# Nanobody swaps against a STAS/SEC14 domain-containing protein

Target, a STAS/SEC14 domain-containing protein from Oceanospirillaceae: MAYSVVKDGEGIISVTYKDKVDLAERYSAVSDACKHIDDIAAVRLLIDVREVVVNMTLNEQKTFGNFLANKYELSEAKVAVLHKSDNNPNQAIDTYAYMQGYHLVEFTDPGEARLWLKGAIA

Starting nanobody, numbered sequentially along the chain: QVQLVESGGGLVQAGGSLRLSCAASGFSDAVWRMEWYRQAPGKEREGLSYLYDDGHGTRYADSVKGRFTISRDNAKNTVYLQMNSLKPEDTAVYYCNVLLISDDDDLNIYWGQGTQVTVSA

A model of the two together, with the target as the first chain:
């Protein structure tokens, strides 16, 4: 499975990508994540890309970044992207989304990401 | 053509400070993201901190949190890394990375050649 989506007991929706992931699988993961949303104003999303192999062209990454920024269900989401310290395979997606107002924050420590999503740190 | 010039590296005693600069020039495209990395001999590259063009978005690697500060001067298209309380384990080549997005929304990624930082005991 190229991704998994779970909502934990703290209400954080975690999307984990693993191995080769293409554009269609990225769209599917967002659709599944959105099924967990009870309140658009309270969405807390953890996107784990530590083990992903991007199987998307730069144009597809641009398309996906713009899609995130225009997805109504995610319009008020607090979004953490978790990547390894040596690279962020989501870098292009993150940049395209950010330039369109999708103000994600990138982390390398999962504990810090979760604390930030819970509002325990700024 | 795009040029990145890192400066400010050198030899410093443990506990000392350095300020690195990375100046980006030679482009008509917007610089949407700037960040610092380092790589010590025999180790994998480590991302330290990043900023988007609005000055936000940054977190710090645990190894440098509280000691290093990233900032940028958009008028000069320059990113800075203020390094305080330096330790011998901070010895590495430091280099910057910039992401430009062209008028037709093509993303281009540029790396500087790096500047050596050596922290002696």
């Amino acid at each position: 499975m190229a991704y998994s989506v779970v909502k934990d007991g703290e209400g954080i929706i975690s999307v984990t990508y693993k191995d080769k992931v293409d554009l269609a699988e990225r769209y599917s993961a967002v659709s599944d994540a959105c099924k967990h949303i009870d309140d658009i104003a309270a969405v807390r999303l953890l996107i784990d890309v530590r083990e992903v192999v991007v199987n998307m062209t730069l144009n597809e990454q641009k398309t996906f970044g713009n899609f995130l920024a225009n997805k109504y269900e995610l319009s008020e989401a607090k979004v953490a992207v978790l990547h390894k310290s040596d690279n962020n395979p989501n870098q292009a997606i993150d940049t395209y989304a950010y330039m369109q107002g999708y103000h994600l924050v990138e982390f390398t420590d999962p504990g810090e990401a979760r604390l930030w999503l819970k509002g325990a740190i700024a | 053509q795009v040029q990145l010039v890192e400066s400010g590296g050198g030899l410093v005693q443990a506990g000392g400070s350095l300020r690195l600069s990375c100046a980006a020039s030679g482009f008509s495209d917007a610089v949407w993201r700037m960040e610092w990395y380092r790589q010590a001999p025999g180790k994998e590259r480590e991302g330290l901190s990043y900023l988007y063009d609005d000055g936000h978005g940054t977190r710090y690697a645990d190894s440098v949190k509280g000691r290093f500060t990233i900032s940028r001067d958009n008028a000069k298209n320059t990113v800075y890394l203020q390094m305080n309380s330096l330790k011998p384990e901070d010895t590495a080549v430091y280099y910057c990375n910039v992401l430009l997005i062209s008028d037709d929304d093509d993303l281009n990624i540029y790396w500087g050649q790096g500047t050596q930082v050596t922290v002696s005991a």

All structures and binding effects here are computed, not measured.

## Mutant 1

With G to N at position 47 and L to Y at position 99, estimated affinity is lower than that of the starting template. Framework N47 keeps the backbone hydrogen bond to target S85. In CDR3, Y99 still packs on target Q91 and T95 and adds a hydrogen bond to Q91, but binder E35 loses its own bond to that residue. The tyrosine may simply displace an existing partner.

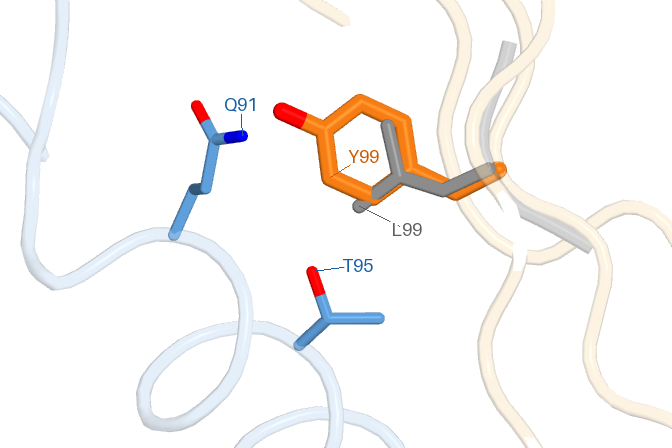
L to Y at position 99 near target Q91 and T95, with the old side chain gray, the new one orange and target residues blue. The close-ups each come from a single predicted structure, whose polar contacts are dashed; some don't hold up in repeat predictions, and the text doesn't count them.

## Mutant 2

Y to W at position 50 plus D to A at position 104 is expected to lower affinity. In CDR2, W50 still rests on target E106 but lacks the tyrosine's hydrogen bond to its backbone. CDR3 residue 104 only grazed target K62, so I suspect position 50, though the swaps aren't separated.

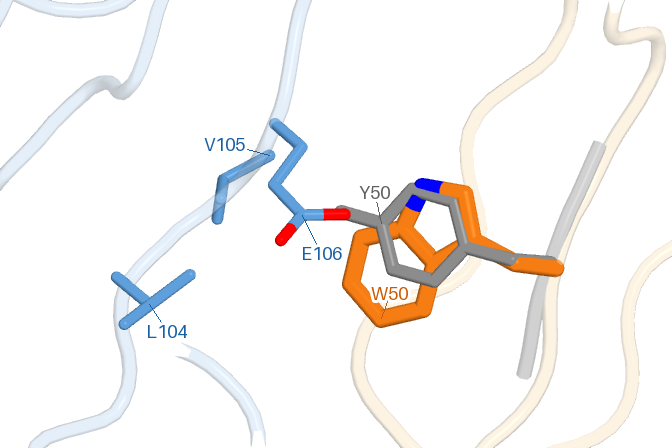
Y to W at position 50, with target L104, V105 and E106.

## Mutant 3

With Y to W at position 52 and L to V at position 99, modeling suggests the binder gains affinity, making this the new template. CDR2's W52 gives up a hydrogen bond to target E106, but its broader ring covers D94 as well as T95 and Y98 on the target helix. V99 keeps target Q91 and lets go of T95. Wider helix packing could explain the gain.

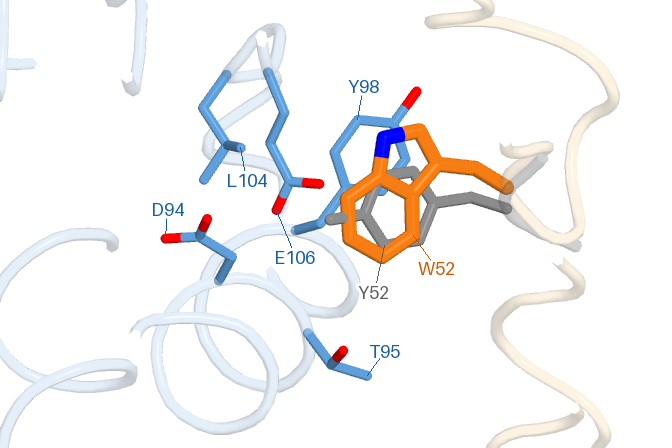
Y to W at position 52, with target D94, T95, Y98 and E106.

## Mutant 4

My guess from the model is that G to P at position 47 with D to Y at position 54 greatly weakens binding. The complex can't be placed reliably, so the new contacts are unknown. Proline has no backbone NH and could disrupt the pairing with target S85, while CDR2's D54 both packed against and hydrogen-bonded to target Y98.

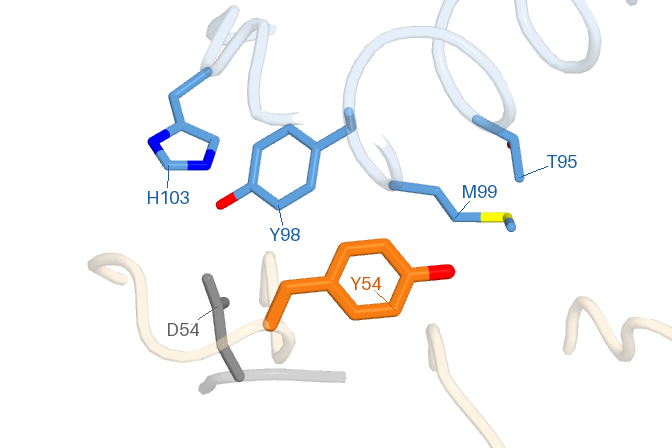
D to Y at position 54, with target T95, Y98, M99 and H103.

## Mutant 5

Here's what Y to R at position 50 does: it sharply lowers predicted affinity. Arginine keeps the packing and backbone hydrogen bond at target E106, adds a salt bridge to it and bonds to target H83. Those contacts don't explain the drop. Perhaps a flexible, charged chain is a poor substitute for the flat phenol ring.

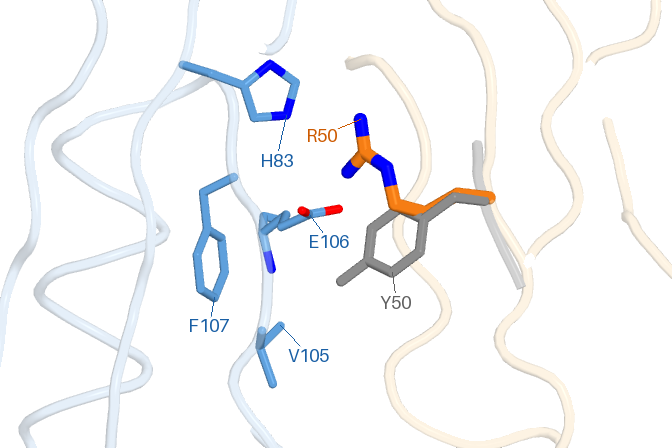
Y to R at position 50, with target H83, V105, E106 and F107.

## Mutant 6

For the binder carrying Y to K at position 50 and L to V at position 107, predicted association is strongly disfavored relative to the template. No trustworthy pose emerges. Lysine may repeat arginine's problem, and valine may be too short to replace CDR3's L107, which nestles against target L58, A92, T95 and Y96.

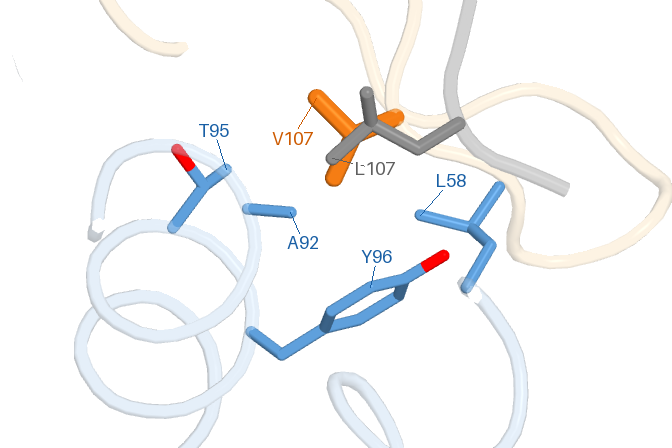
L to V at position 107, with target L58, A92, T95 and Y96.

## Mutant 7

With G to T at position 47, estimated affinity is close to the template's, so the template stays. Threonine keeps the backbone pairing with target S85 and adds a hydrogen bond to that residue's backbone. Elsewhere, binder D105 loses its salt bridge to target K62. Either these changes cancel or neither matters much.

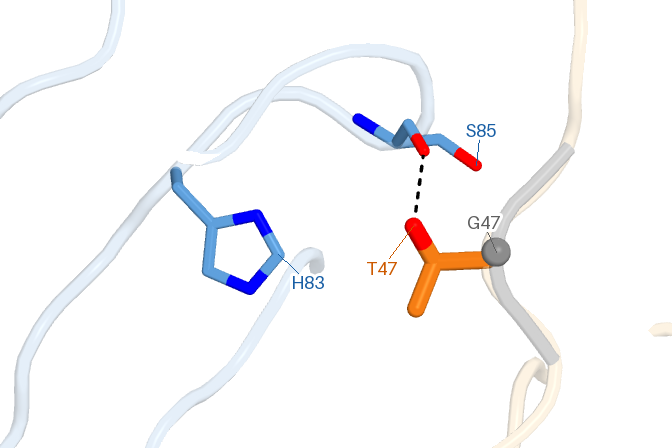
G to T at position 47, with target H83 and S85.

## Mutant 8

I to V at position 101 plus N to S at position 108, both in CDR3, is expected to raise affinity, and the template takes both. V101 holds on to target M99 but no longer packs on Y96. Residue 108 has no stable target contact before or after, so the contacts leave this gain unexplained.

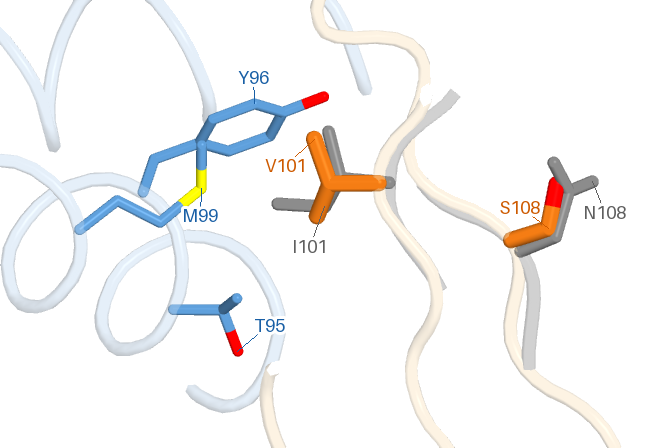
I to V at position 101 and N to S at position 108, with target T95, Y96 and M99.

## Mutant 9

With Y to I at position 50 and D to A at position 105, modeling suggests a large loss of affinity. I50 only brushes target E106. In CDR3, A105 keeps its backbone bond to target Y96 but loses the packing and salt bridge with K62. A new backbone bond from binder H56 to target Y98 apparently can't compensate.

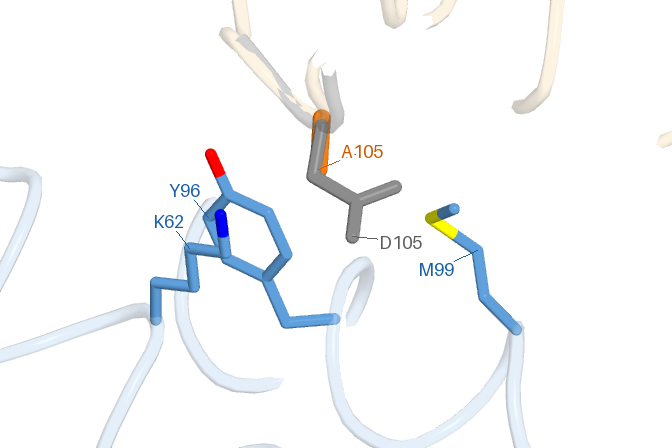
D to A at position 105, with target K62, Y96 and M99.

## Mutant 10

My guess, going by the prediction, is that D to R at position 53 strengthens binding, so it joins the template. This CDR2 aspartate only skimmed target Y98, and arginine makes no lasting contact. Reversing the charge might suit an acidic target or alter the loop, but no direct interaction accounts for it.

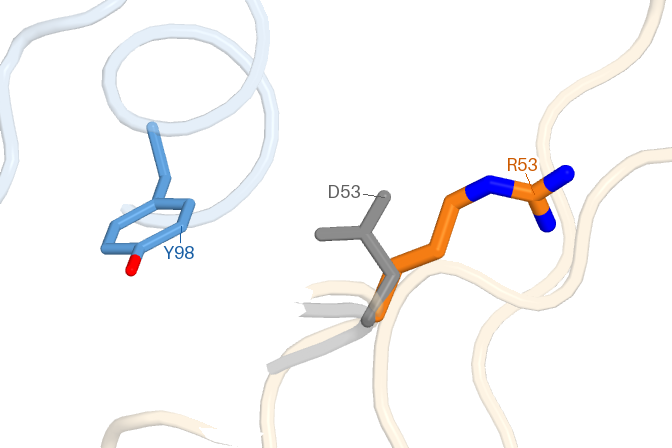
D to R at position 53, with target Y98.

## Mutant 11

Here's what S to T at position 28 and S to R at position 49 do together: they lower predicted affinity. Neither CDR1 position 28 nor framework position 49 engages the target, before or after. The cause is presumably indirect, perhaps a bulky arginine disturbing the strand that carries binder Y50.

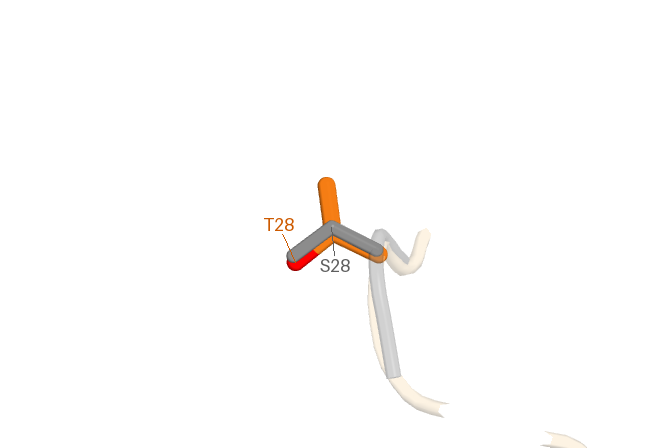
S to T at position 28, with no target residue close enough to draw.

## Mutant 12

For the binder carrying D to N at position 105, predicted association is on par with the template, which stays. Asparagine loses the packing and salt bridge with target K62 while keeping the backbone bond to Y96. That salt bridge looks dispensable, which points suspicion in mutant 9 toward position 50.

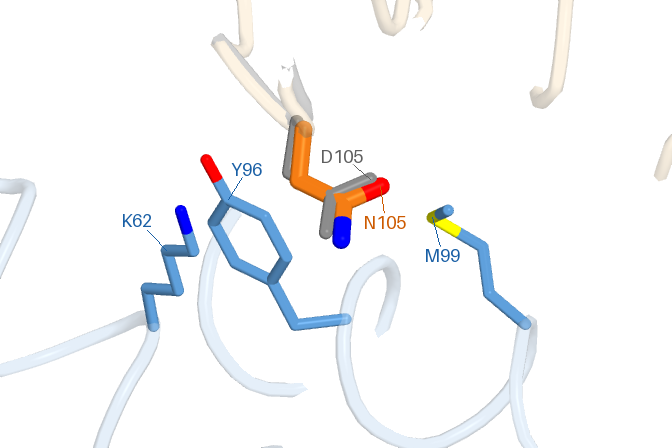
D to N at position 105, with target K62, Y96 and M99.

## Mutant 13

With D to T at position 106 and I to V at position 109, estimated affinity is close to the template's, and neither swap is kept. These CDR3 residues remain at the fringe of target Y96 and Q91, respectively. Target Q91 trades packing with binder R33 for a hydrogen bond with binder E35, to little apparent effect.

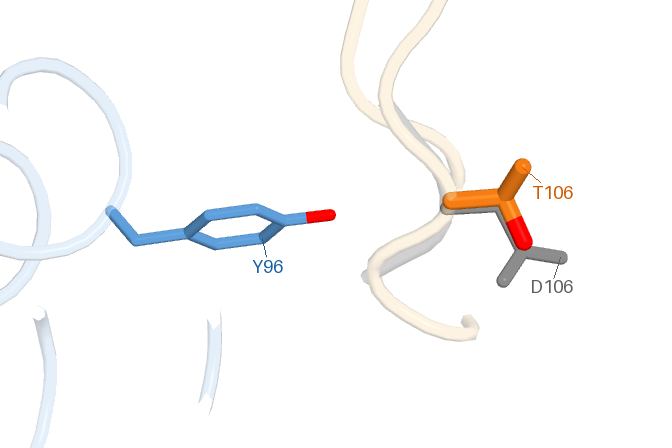
D to T at position 106, with target Y96.

## Mutant 14

Y to S at position 50 plus I to D at position 109 is expected to lower affinity severely. Serine loses hold of target E106 altogether, while D109 still only grazes target Q91. Binder R33 stops packing on Q91, and binder E35 now sits near the like-charged target E106. Losing the ring may leave both a gap and some repulsion.

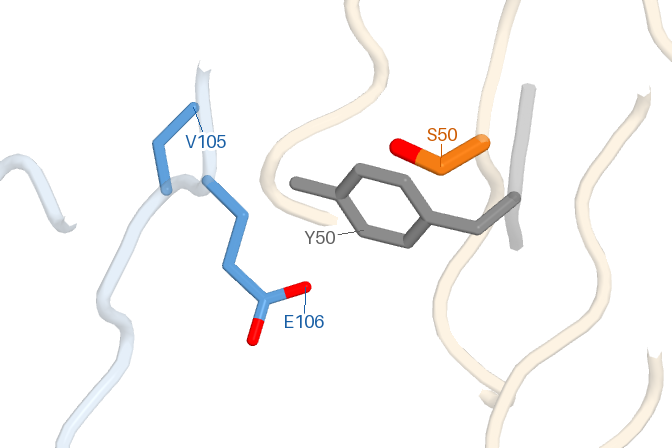
Y to S at position 50, with target V105 and E106.

## Mutant 15

With L to I at position 51 and I to V at position 109, modeling suggests a gain in affinity, and both enter the template. CDR2 residue 51 stays off the target and residue 109 stays peripheral. Target Q91 again trades binder R33 for E35. Since mutant 13 made that trade without benefit, I51 may help by positioning its neighbors, though it isn't tested alone.

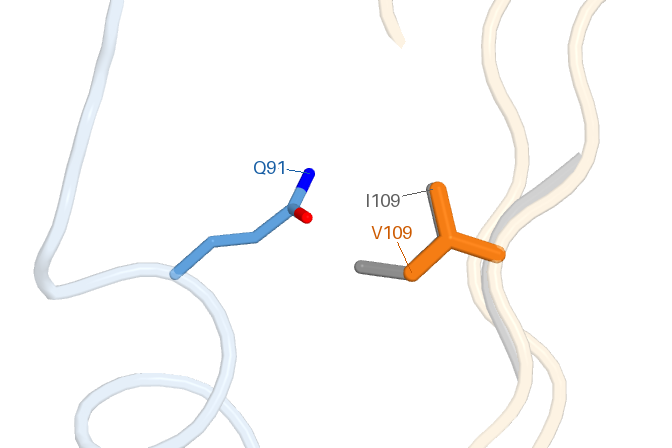
I to V at position 109, with target Q91.

## Mutant 16

My guess from the model is that W to Y at position 52 with V to I at position 99 weakens binding. Tyrosine packs on target T95 and Y98 but no longer on D94. I99 still meets target Q91, while binder N97 loses its hydrogen bond there. This mirrors mutant 3, again without separating the two positions.

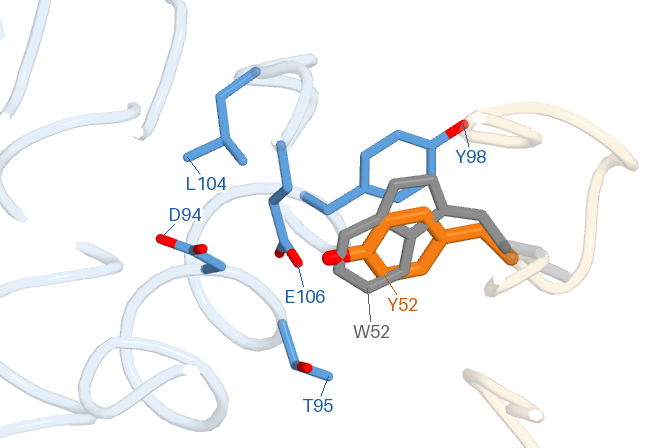
W to Y at position 52, with target D94, T95, Y98 and E106.

## Mutant 17

Here's what D to E at position 105 and D to I at position 106 do: they leave predicted affinity about unchanged, so the template stays. Glutamate reproduces aspartate's contacts with target K62 and Y96, and I106 only skims Y96. This stretch of CDR3 seems tolerant.

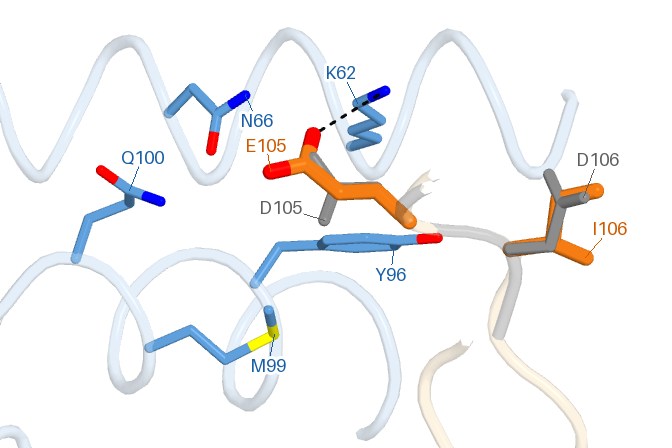
D to E at position 105 and D to I at position 106, with target K62, N66 and Y96.

## The best design and what the target wants

Mutant 15 is the best design, predicted to bind far better than the start and with a confidently modeled interface. It accumulates the swaps from mutants 3, 8, 10 and 15.

Final sequence: QVQLVESGGGLVQAGGSLRLSCAASGFSDAVWRMEWYRQAPGKEREGLSYIWRDGHGTRYADSVKGRFTISRDNAKNTVYLQMNSLKPEDTAVYYCNVVLVSDDDDLSVYWGQGTQVTVSA

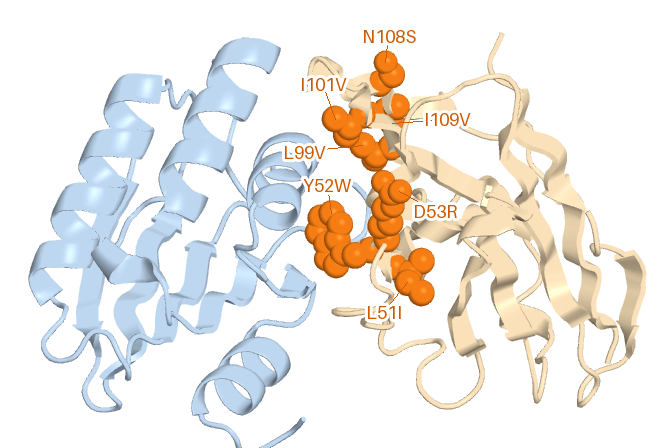
The final complex, with the target pale blue, the binder pale orange and side chains that differ from the start as orange spheres.

The predictions favor a binder that covers the target's Q91 to M99 helix and neighboring V105 to F107 strand. Keep tyrosine at binder position 50, where it combines ring packing with a backbone hydrogen bond at target E106. Every mutant replacing it fares worse, although only arginine is tested alone.

On the helix, they favor tryptophan at binder position 52 paired with a small valine at 99, leaving binder E35 and N97 to hydrogen-bond to target Q91. Binder V101 and W32 supply hydrophobic packing on target M99. Binder R33 and R59 form salt bridges to target E106 and E112, though neither is varied. R53, I51, S108 and V109 come with predicted gains that direct contacts don't explain.

Binder position 105 accepts D, N or E, so its charge seems optional, and 106 also looks permissive. Be wary of proline at 47, arginine at 49, tyrosine at 54, larger residues at 99 and shortening L107, remembering that each appears only alongside another swap.